# Side-chain edits in a minibinder for GrpE

The target is GrpE from Flavobacteriales, with this sequence: MSKKKSNNSKKEKVNSSRKINKSDISENELLNEEKKSSSFEEQINIEKDKFLRLFAEFENYKKRTTKERIELFKTANQELMLSILPVIDDFERAIDQSKKSKDDIDGFILIKNKFFEILKSKGLSPIDISIGDKFDSETHEAISQIKSEKKNIGKVIEVIEKGYALGDKIIRYPKVIVGN

The starting design is a minibinder of 94 residues: SEGARWVEMFRAAARHLKRVRKKVAAQVARERRLLAKKKKGSRDKRRRFRRMIHKESKGGVDLLDVFIAFLEQMAADEQVEVDIEEAAEALANG

Predicted starting complex, target first:
């Protein structure tokens, strides 16, 4: 029995008259247990199909939302950088005032420059703008218009607030006064 | 958020499969006890029941365990993404 070979023992039949003793399970009891096991086998197949469908739906969700998750990350960095810009403005204001009073501020300038270089390495860049530049509604924010000479119509008269970009995205537009 | 709903769906599915697994394992254990009491009977019938139990006890329970582990891992991974998104939103809002 335990050592039977396929070519010799495959066809060996156990005689059905070999019955287990008086503790034997009735034929109806065994048949009922077989039906229960077949029901659970079918349930396992049903659960397999449900799992595969759920996984496919999740993969479709991941496809739809990958771009949104990347943009949320960029937006979080944007808000942090935006909150830092007033500190840069304050550094520049303090340096300008110290130059007027002739205070020795070389160490302070060095720290500010290092601070800005770190921010640049994270993607921050100033938006280049000068008095006399042509106003560009795509990259500038006009806060007022002032009557001006013909040569200054449509041009930046004054820069009230510096603008910055984070990578390719403007996170704060330069605020300007435009000739009218 | 949609991510948070997926996490709960995965956890609910895992809880459901754990109930199914418990029922299947109990049925296998019952059949093993019944077979252990059988002393006489057709050897062909015992081989059929033994094959059935092997299929249910090893393959079926093991398959359910694989699905449960996947669902729990998917919930944990998506929970990390949800937590990252919530932190990013908190930073963006100030």
């Amino acid at each position: 029995m335990s050592k039977k070979k396929s070519n010799n023992s495959k066809k060996e039949k156990v005689n059905s008259s070999r019955k287990i003793n008086k503790s034997d399970i009735s034929e109806n009891e065994l048949l009922n247990e077989e039906k229960k096991s077949s029901s659970f086998e079918e349930q396992i197949n049903i659960e397999k199909d449900k799992f595969l469908r759920l996984f496919a739906e999740f993969e479709n969700y991941k496809k739809r939302t990958t771009k949104e998750r990347i943009e949320l990350f960029k937006t979080a960095n944007q808000e942090l950088m935006l909150s830092i810009l007033p500190v840069i403005d304050d550094f520049e204001r303090a340096i300008d005032q110290s130059k007027k009073s002739k205070d020795d501020i070389d160490g302070f300038i060095l720290i500010k420059n290092k601070f800005f270089e770190i921010l640049k390495s994270k993607g921050l860049s100033p938006i280049d703008i000068s008095i006399g530049d042509k106003f560009d509604s795509e990259t500038h924010e006009a806060i007022s218009q002032i009557k001006s000479e013909k040569k200054n119509i449509g041009k930046v008269i004054e820069v009230i607030e510096k603008g910055y970009a984070l990578g390719d995205k403007i996170i704060r537009y330069p605020k300007v006064i435009v000739g009218n | 958020s949609e991510g948070a709903r997926w996490v709960e769906m995965f956890r609910a599915a895992a809880r459901h499969l754990k109930r199914v697994r418990k029922k299947v394992a109990a049925q296998v254990a019952r059949e093993r006890r019944l077979l252990a009491k059988k002393k006489k009977g057709s050897r062909d019938k015992r081989r059929r029941f033994r094959r059935m139990i092997h299929k249910e006890s090893k393959g079926g329970v093991d398959l359910l365990d694989v699905f449960i582990a996947f669902l729990e891992q998917m919930a944990a991974d998506e929970q990390v993404e949800v937590d990252i998104e919530e932190a990013a939103e908190a930073l963006a809002n100030g």

The site runs along a helical stretch of GrpE. Acidic residues such as Glu33 and Glu34 lie toward one end, followed by a strip of hydrophobic and aromatic side chains: Phe40, Ile44, Phe51, Leu54, Phe55, Phe58 and Tyr61. The binder lays two helices, joined by a loop, along this surface.

All structures and binding effects described here are computed, and none has been measured in an experiment. Each variant is compared with the template, meaning the best design so far, and every edit is to the binder.

1. What happens with L34I in the first helix and M52Y in the second? Prediction: the variant ranks about level with the starting design, which remains the template. Isoleucine rests against the target's Glu33 just as leucine does. Binder position 52 trades the target's Glu34 for Ser37, and the pose shifts with no net benefit.

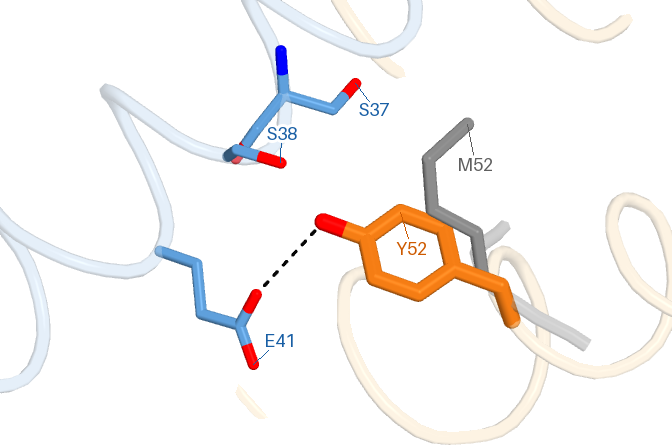
M52Y with the old binder laid onto the new pose, showing the old side chain in gray, the new one in orange and target Ser37, Ser38 and Glu41 in blue. In every panel, a dashed line is a polar contact in that particular model; some don't hold up in repeat predictions, and the text doesn't count them.

2. What if F67M and F70M replace two rings on the second helix? Prediction: the pair is expected to strengthen binding, and this variant becomes the template. Both methionines keep contact with the target's Phe51, while the binder's Met67 also retains target Lys48 and adds Glu47. Flexible chains may fit around Phe51 more easily than rigid rings, though neither edit is tested alone.

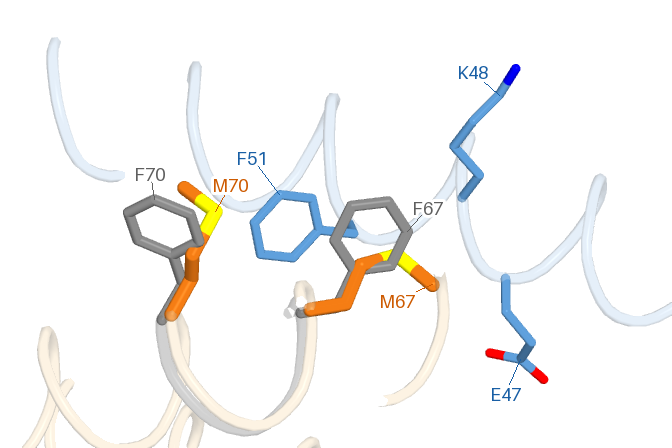
F67M and F70M beside target Glu47, Lys48 and Phe51.

3. How do L34Q and the loop edit G41A fare? Prediction: the ranking hardly moves, and neither is kept. The binder's Gln34 only grazes target Glu33, while Ala41 reaches target Leu30, where glycine has no steady partner. As the pose shifts, the target's Phe40 loses binder Lys23 and Val24 but gains Val28, so gains and losses may cancel.

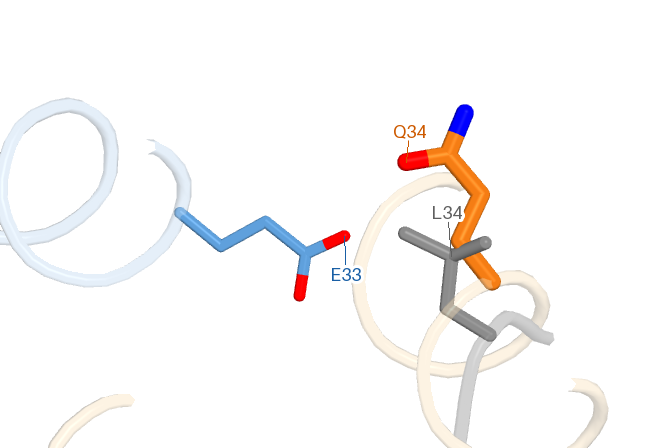
L34Q near target Glu33, with the old binder laid onto the new pose.

4. What do F10W and L17F, both enlargements on the first helix, do? Prediction: they are expected to impair binding severely, so the template stands. In the template, Phe10 lies against target Leu54 and Phe58, and Leu17 against target Glu47. The variant cannot be placed reliably, leaving its contacts unknown. Crowding is a plausible cause, but it could come from either edit or both.

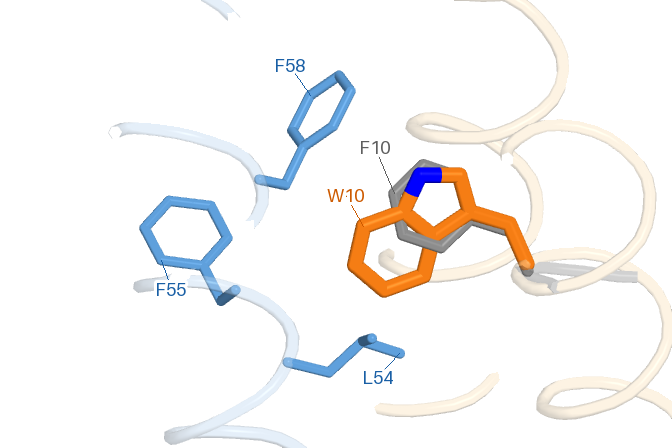
F10W laid onto the earlier design's pose, with target Leu54, Phe55 and Phe58.

5. What follows when K38M and K40A remove two loop lysines? Prediction: the variant ranks far lower and is dropped. Neither lysine holds a steady target contact in the template, and no dependable pose emerges for the variant, so contacts do not explain the result. Losing two positive charges near an acidic part of GrpE is one possible reason.

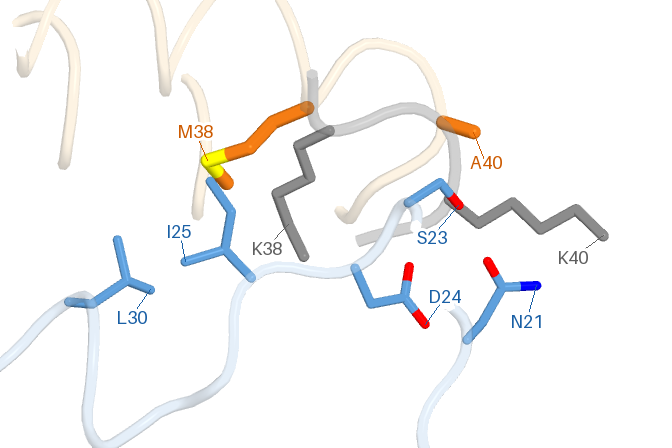
K38M and K40A laid onto the earlier design's pose, near target Asp24, Ile25 and Leu30.

6. How does the first helix respond to F10L and E31N? Prediction: the computed effect is positive, and both edits enter the template. The binder's Leu10 meets target Leu54 and Phe58 as phenylalanine does, and its Asn31 keeps the hydrogen bond to target Ser37. Elsewhere, binder Lys55 gains a salt bridge to target Glu41, while binder Leu63 and Leu64 lose their packing. A better fit at position 10 or less negative charge near GrpE's glutamates could be responsible.

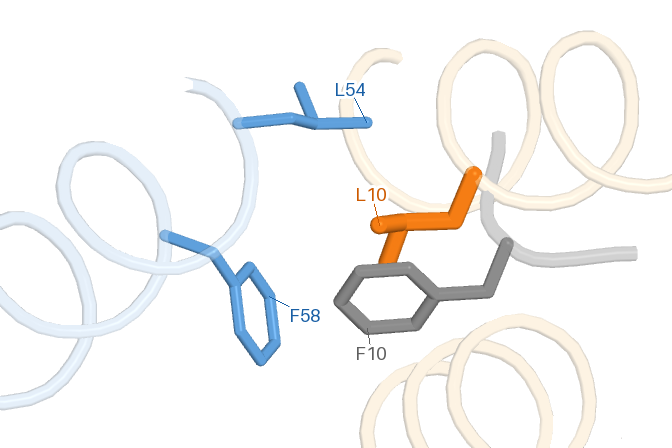
F10L beside target Leu54 and Phe58.

7. Does R48K, exchanging one positive residue for another on the second helix, matter? Prediction: the effect is neutral, and arginine stays. The binder's Arg48 forms a salt bridge with target Glu34, whereas lysine leans on target Leu30. That particular bridge appears replaceable.

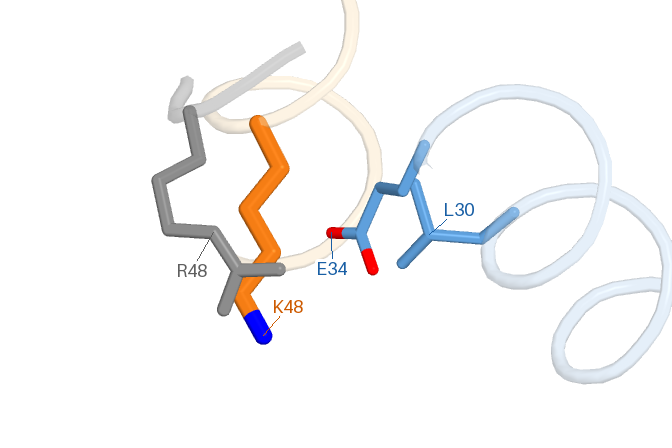
R48K with target Leu30 and Glu34.

8. What about M67L, which puts a branched chain on the second helix? Prediction: modelled binding is essentially unchanged, and the edit is not kept. Leucine holds on to the target's Phe51 but gives up Lys48. Binder Met70 also loses target Phe55, while new contacts with target Asp24 and Ile25 may compensate.

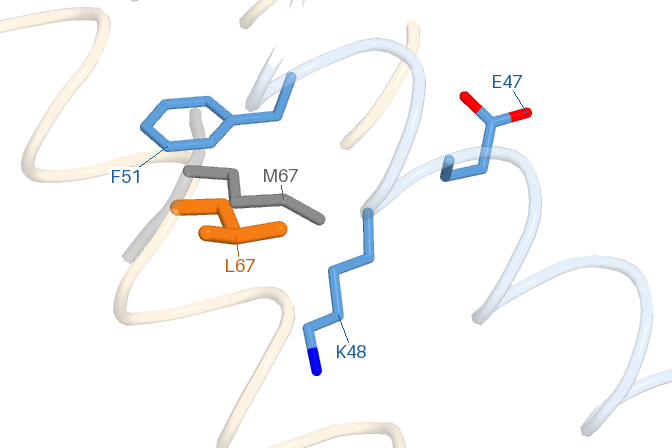
M67L beside target Glu47, Lys48 and Phe51.

9. What does A13L do in the first helix? Prediction: the variant ranks alongside the template without replacing it. Alanine only brushes the target's Leu54, and leucine makes similarly faint contact with Leu54 and Glu47. Meanwhile binder Leu10 loses its packing against Leu54, so the added bulk seems to buy little.

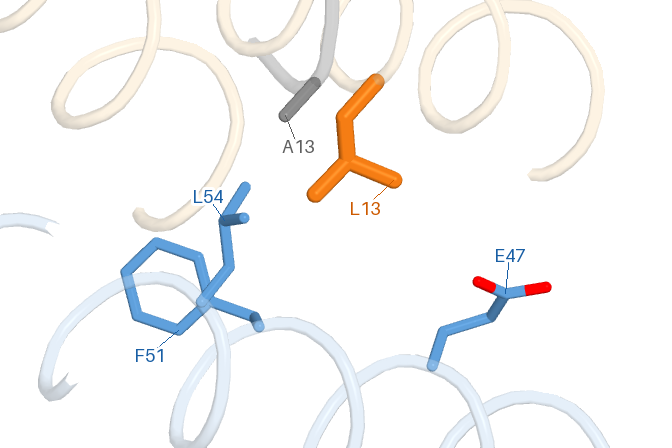
A13L with target Glu47, Phe51 and Leu54.

10. How do R48K and M67L behave together? Prediction: there is again no clear change, and the template stays. As in the single edits, binder position 48 exchanges the salt bridge to target Glu34 for contact with Leu30, and position 67 keeps only target Phe51. Combining them reveals no hidden benefit.

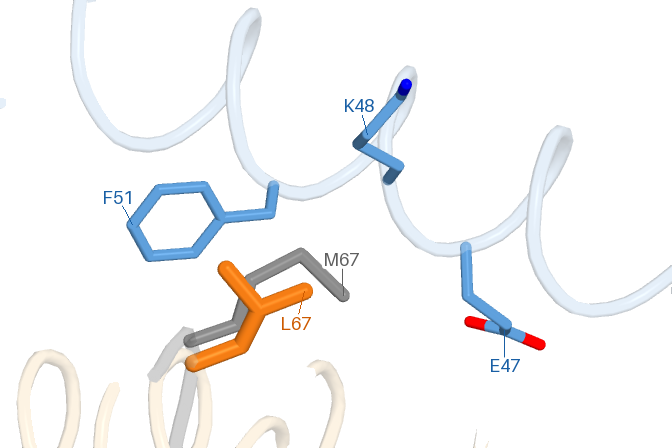
M67L in the double variant, with target Glu47, Lys48 and Phe51.

11. What comes of pairing Q27L in the first helix with R48Y in the second? Prediction: the edits are expected to weaken binding and are set aside. The binder's Gln27 hydrogen-bonds to target Glu33 and lies against Lys36 and Phe40. Leucine touches target Ser37 and Phe40 but cannot make that bond. Tyrosine at position 48 loses the bridge to target Glu34 and finds no steady partner. Since R48K gives up the same bridge without cost, its loss alone is an unlikely explanation, but either edit may contribute.

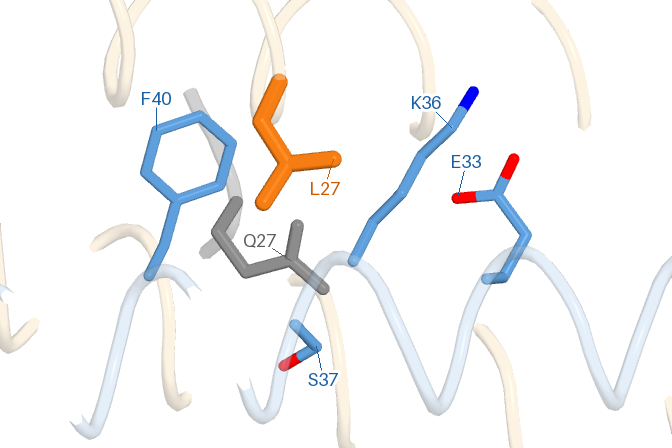
Q27L among target Glu33, Lys36, Ser37 and Phe40.

12. What if A13Y places an aromatic ring on the first helix? Prediction: the ranking is about the same, so alanine remains. Tyrosine hydrogen-bonds to both the backbone and side chain of target Glu47 and packs against Phe51 and Leu54. However, the binder's Glu78, Glu81 and Glu85 lose their contacts with target Arg69, which may offset the local gain.

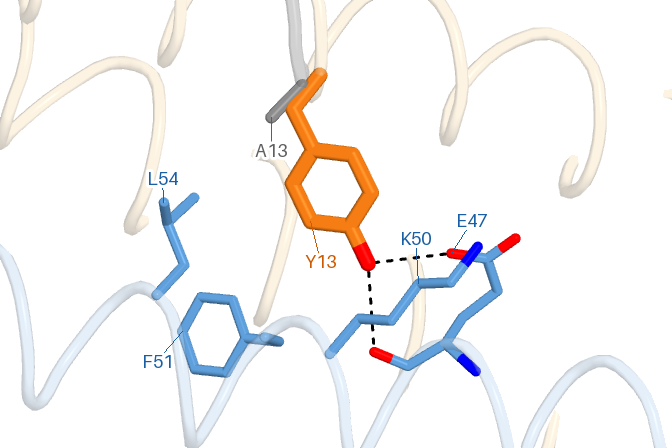
A13Y with target Glu47, Lys50, Phe51 and Leu54.

13. How does L34F fare near the end of the first helix? Prediction: it neither improves nor impairs modelled binding, and is not adopted. Leucine in this template touches the target's Glu29, Leu30 and Glu33, while phenylalanine keeps only Glu29. Binder Lys38 picks up target Asp24, perhaps making up the difference.

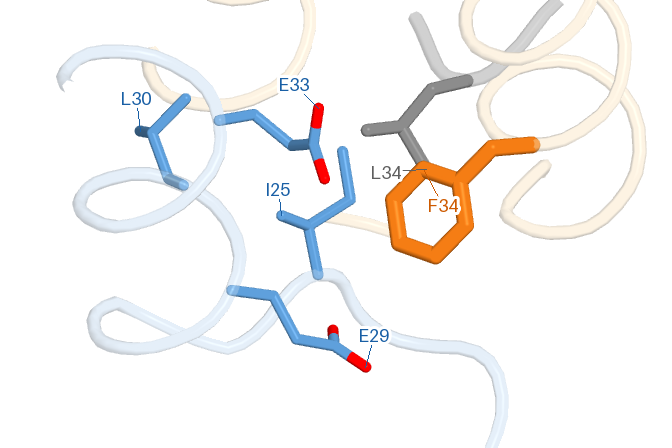
L34F near target Ile25, Glu29, Leu30 and Glu33.

14. What is the effect of K38T in the loop? Prediction: this edit is expected to stabilize the complex, and it joins the template. Lysine merely skims the target's Ser26, and threonine is just as lightly engaged with Asp24 and Ile25. Next door, however, binder Lys39 now packs against target Asp24 and hydrogen-bonds to it through its own backbone. Binder Arg30 also gains packing with target Glu33. Threonine may therefore act indirectly, by favoring a loop shape that suits its neighbors.

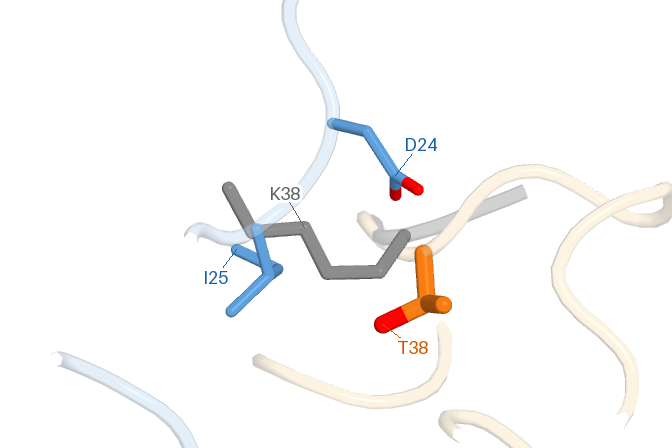
K38T near target Asp24 and Ile25, with the old binder laid onto the new pose.

15. What do R30K and M67Q, one on each helix, change? Prediction: the rank holds steady, and neither is carried forward. Lysine reproduces arginine's salt bridge to target Glu33, along with its closeness to the like-charged Lys36. Glutamine keeps target Phe51 and loses Lys48, suggesting that binder position 67 need not be strictly hydrophobic.

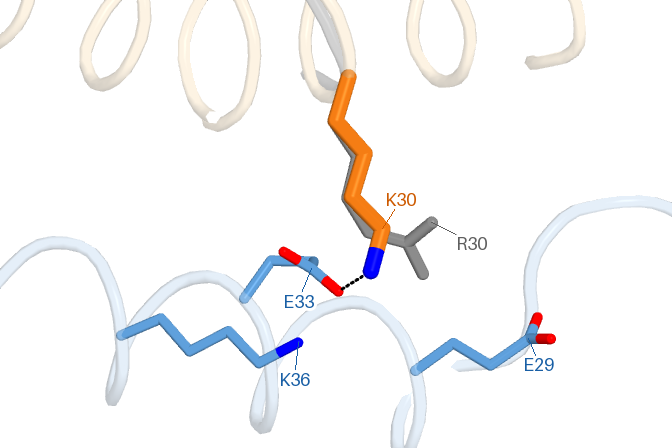
R30K beside target Glu29, Glu33 and Lys36.

16. How do E2W and V20N affect the first helix? Prediction: the computed effect is negligible, leaving the template in place. The binder's Glu2 lies against target Tyr61 and forms a salt bridge with Arg64, whereas tryptophan scarcely reaches Tyr61. Both valine and asparagine sit at the fringe of target Gln43 and Glu47. The contacts do not show why losing the bridge costs so little.

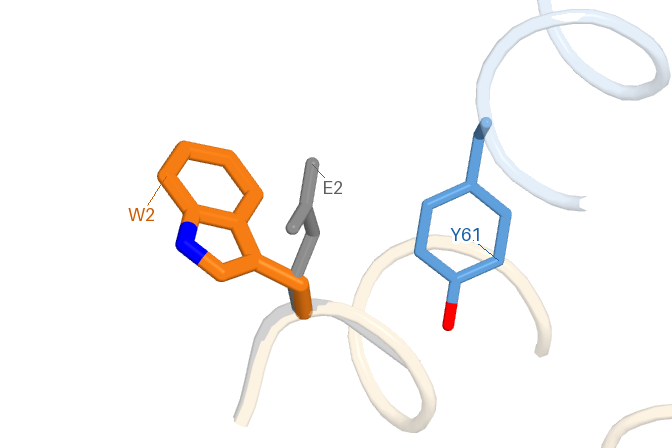
E2W near target Tyr61, with the old binder laid onto the new pose.

17. What happens when K39P and K40P put two prolines in the loop? Prediction: the variant ranks about even and is not kept. The binder's Pro39 still rests on target Asp24, but the backbone hydrogen bond is gone. Position 40 has no steady partner either way. A stiffer loop might compensate, and the result suggests that losing two loop lysines is not always costly.

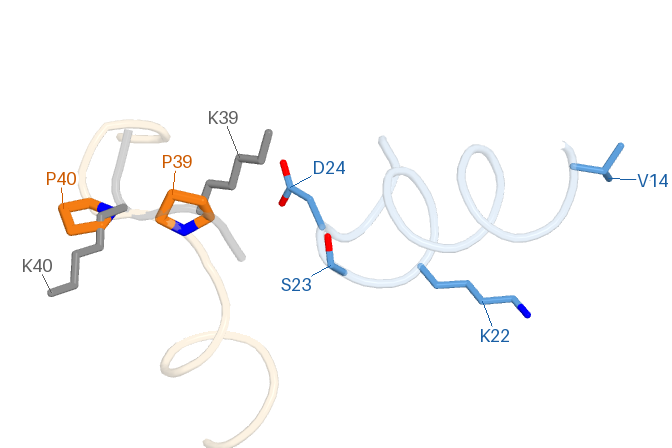
K39P and K40P with target Lys22, Ser23 and Asp24.

The best design overall is variant 14, which carries F10L, E31N, K38T, F67M and F70M. It ranks far higher than the start, and its interface is predicted with confidence.

Its sequence is: SEGARWVEMLRAAARHLKRVRKKVAAQVARNRRLLAKTKKGSRDKRRRFRRMIHKESKGGVDLLDVMIAMLEQMAADEQVEVDIEEAAEALANG

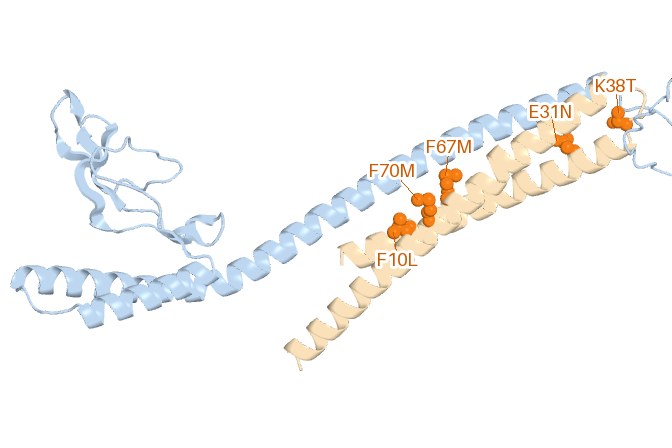
The whole final complex, with the target in pale blue, the binder in pale orange and the side chains that differ from the start as orange spheres.

Along GrpE's hydrophobic strip, the predictions favor medium-sized nonpolar side chains at several binder positions: leucine at 10 against target Leu54 and Phe58, and methionine at 67 and 70 around target Phe51. These arrive in paired edits, so individual credit is uncertain, and position 67 also accepts leucine or glutamine. The binder's Trp6, Val24, Leu71 and Met74 cover more of the strip, although no variant tests them.

Toward the acidic end, the favored binder offers neutral polar or positive side chains: Gln27 and Arg30 facing target Glu33, asparagine at position 31, and arginine or lysine at 48. Its loop has threonine at 38, with binder Lys39, Ser42 and Lys45 gathered around target Asp24. Binder positions 13 and 34 tolerate several side chains without a clear gain.

The predictions argue against three combinations: larger aromatics at 10 and 17, methionine at 38 with alanine at 40, and leucine at 27 with tyrosine at 48. Overall, they favor moderate bulk against GrpE's aromatic residues and polar partners for its acidic ones.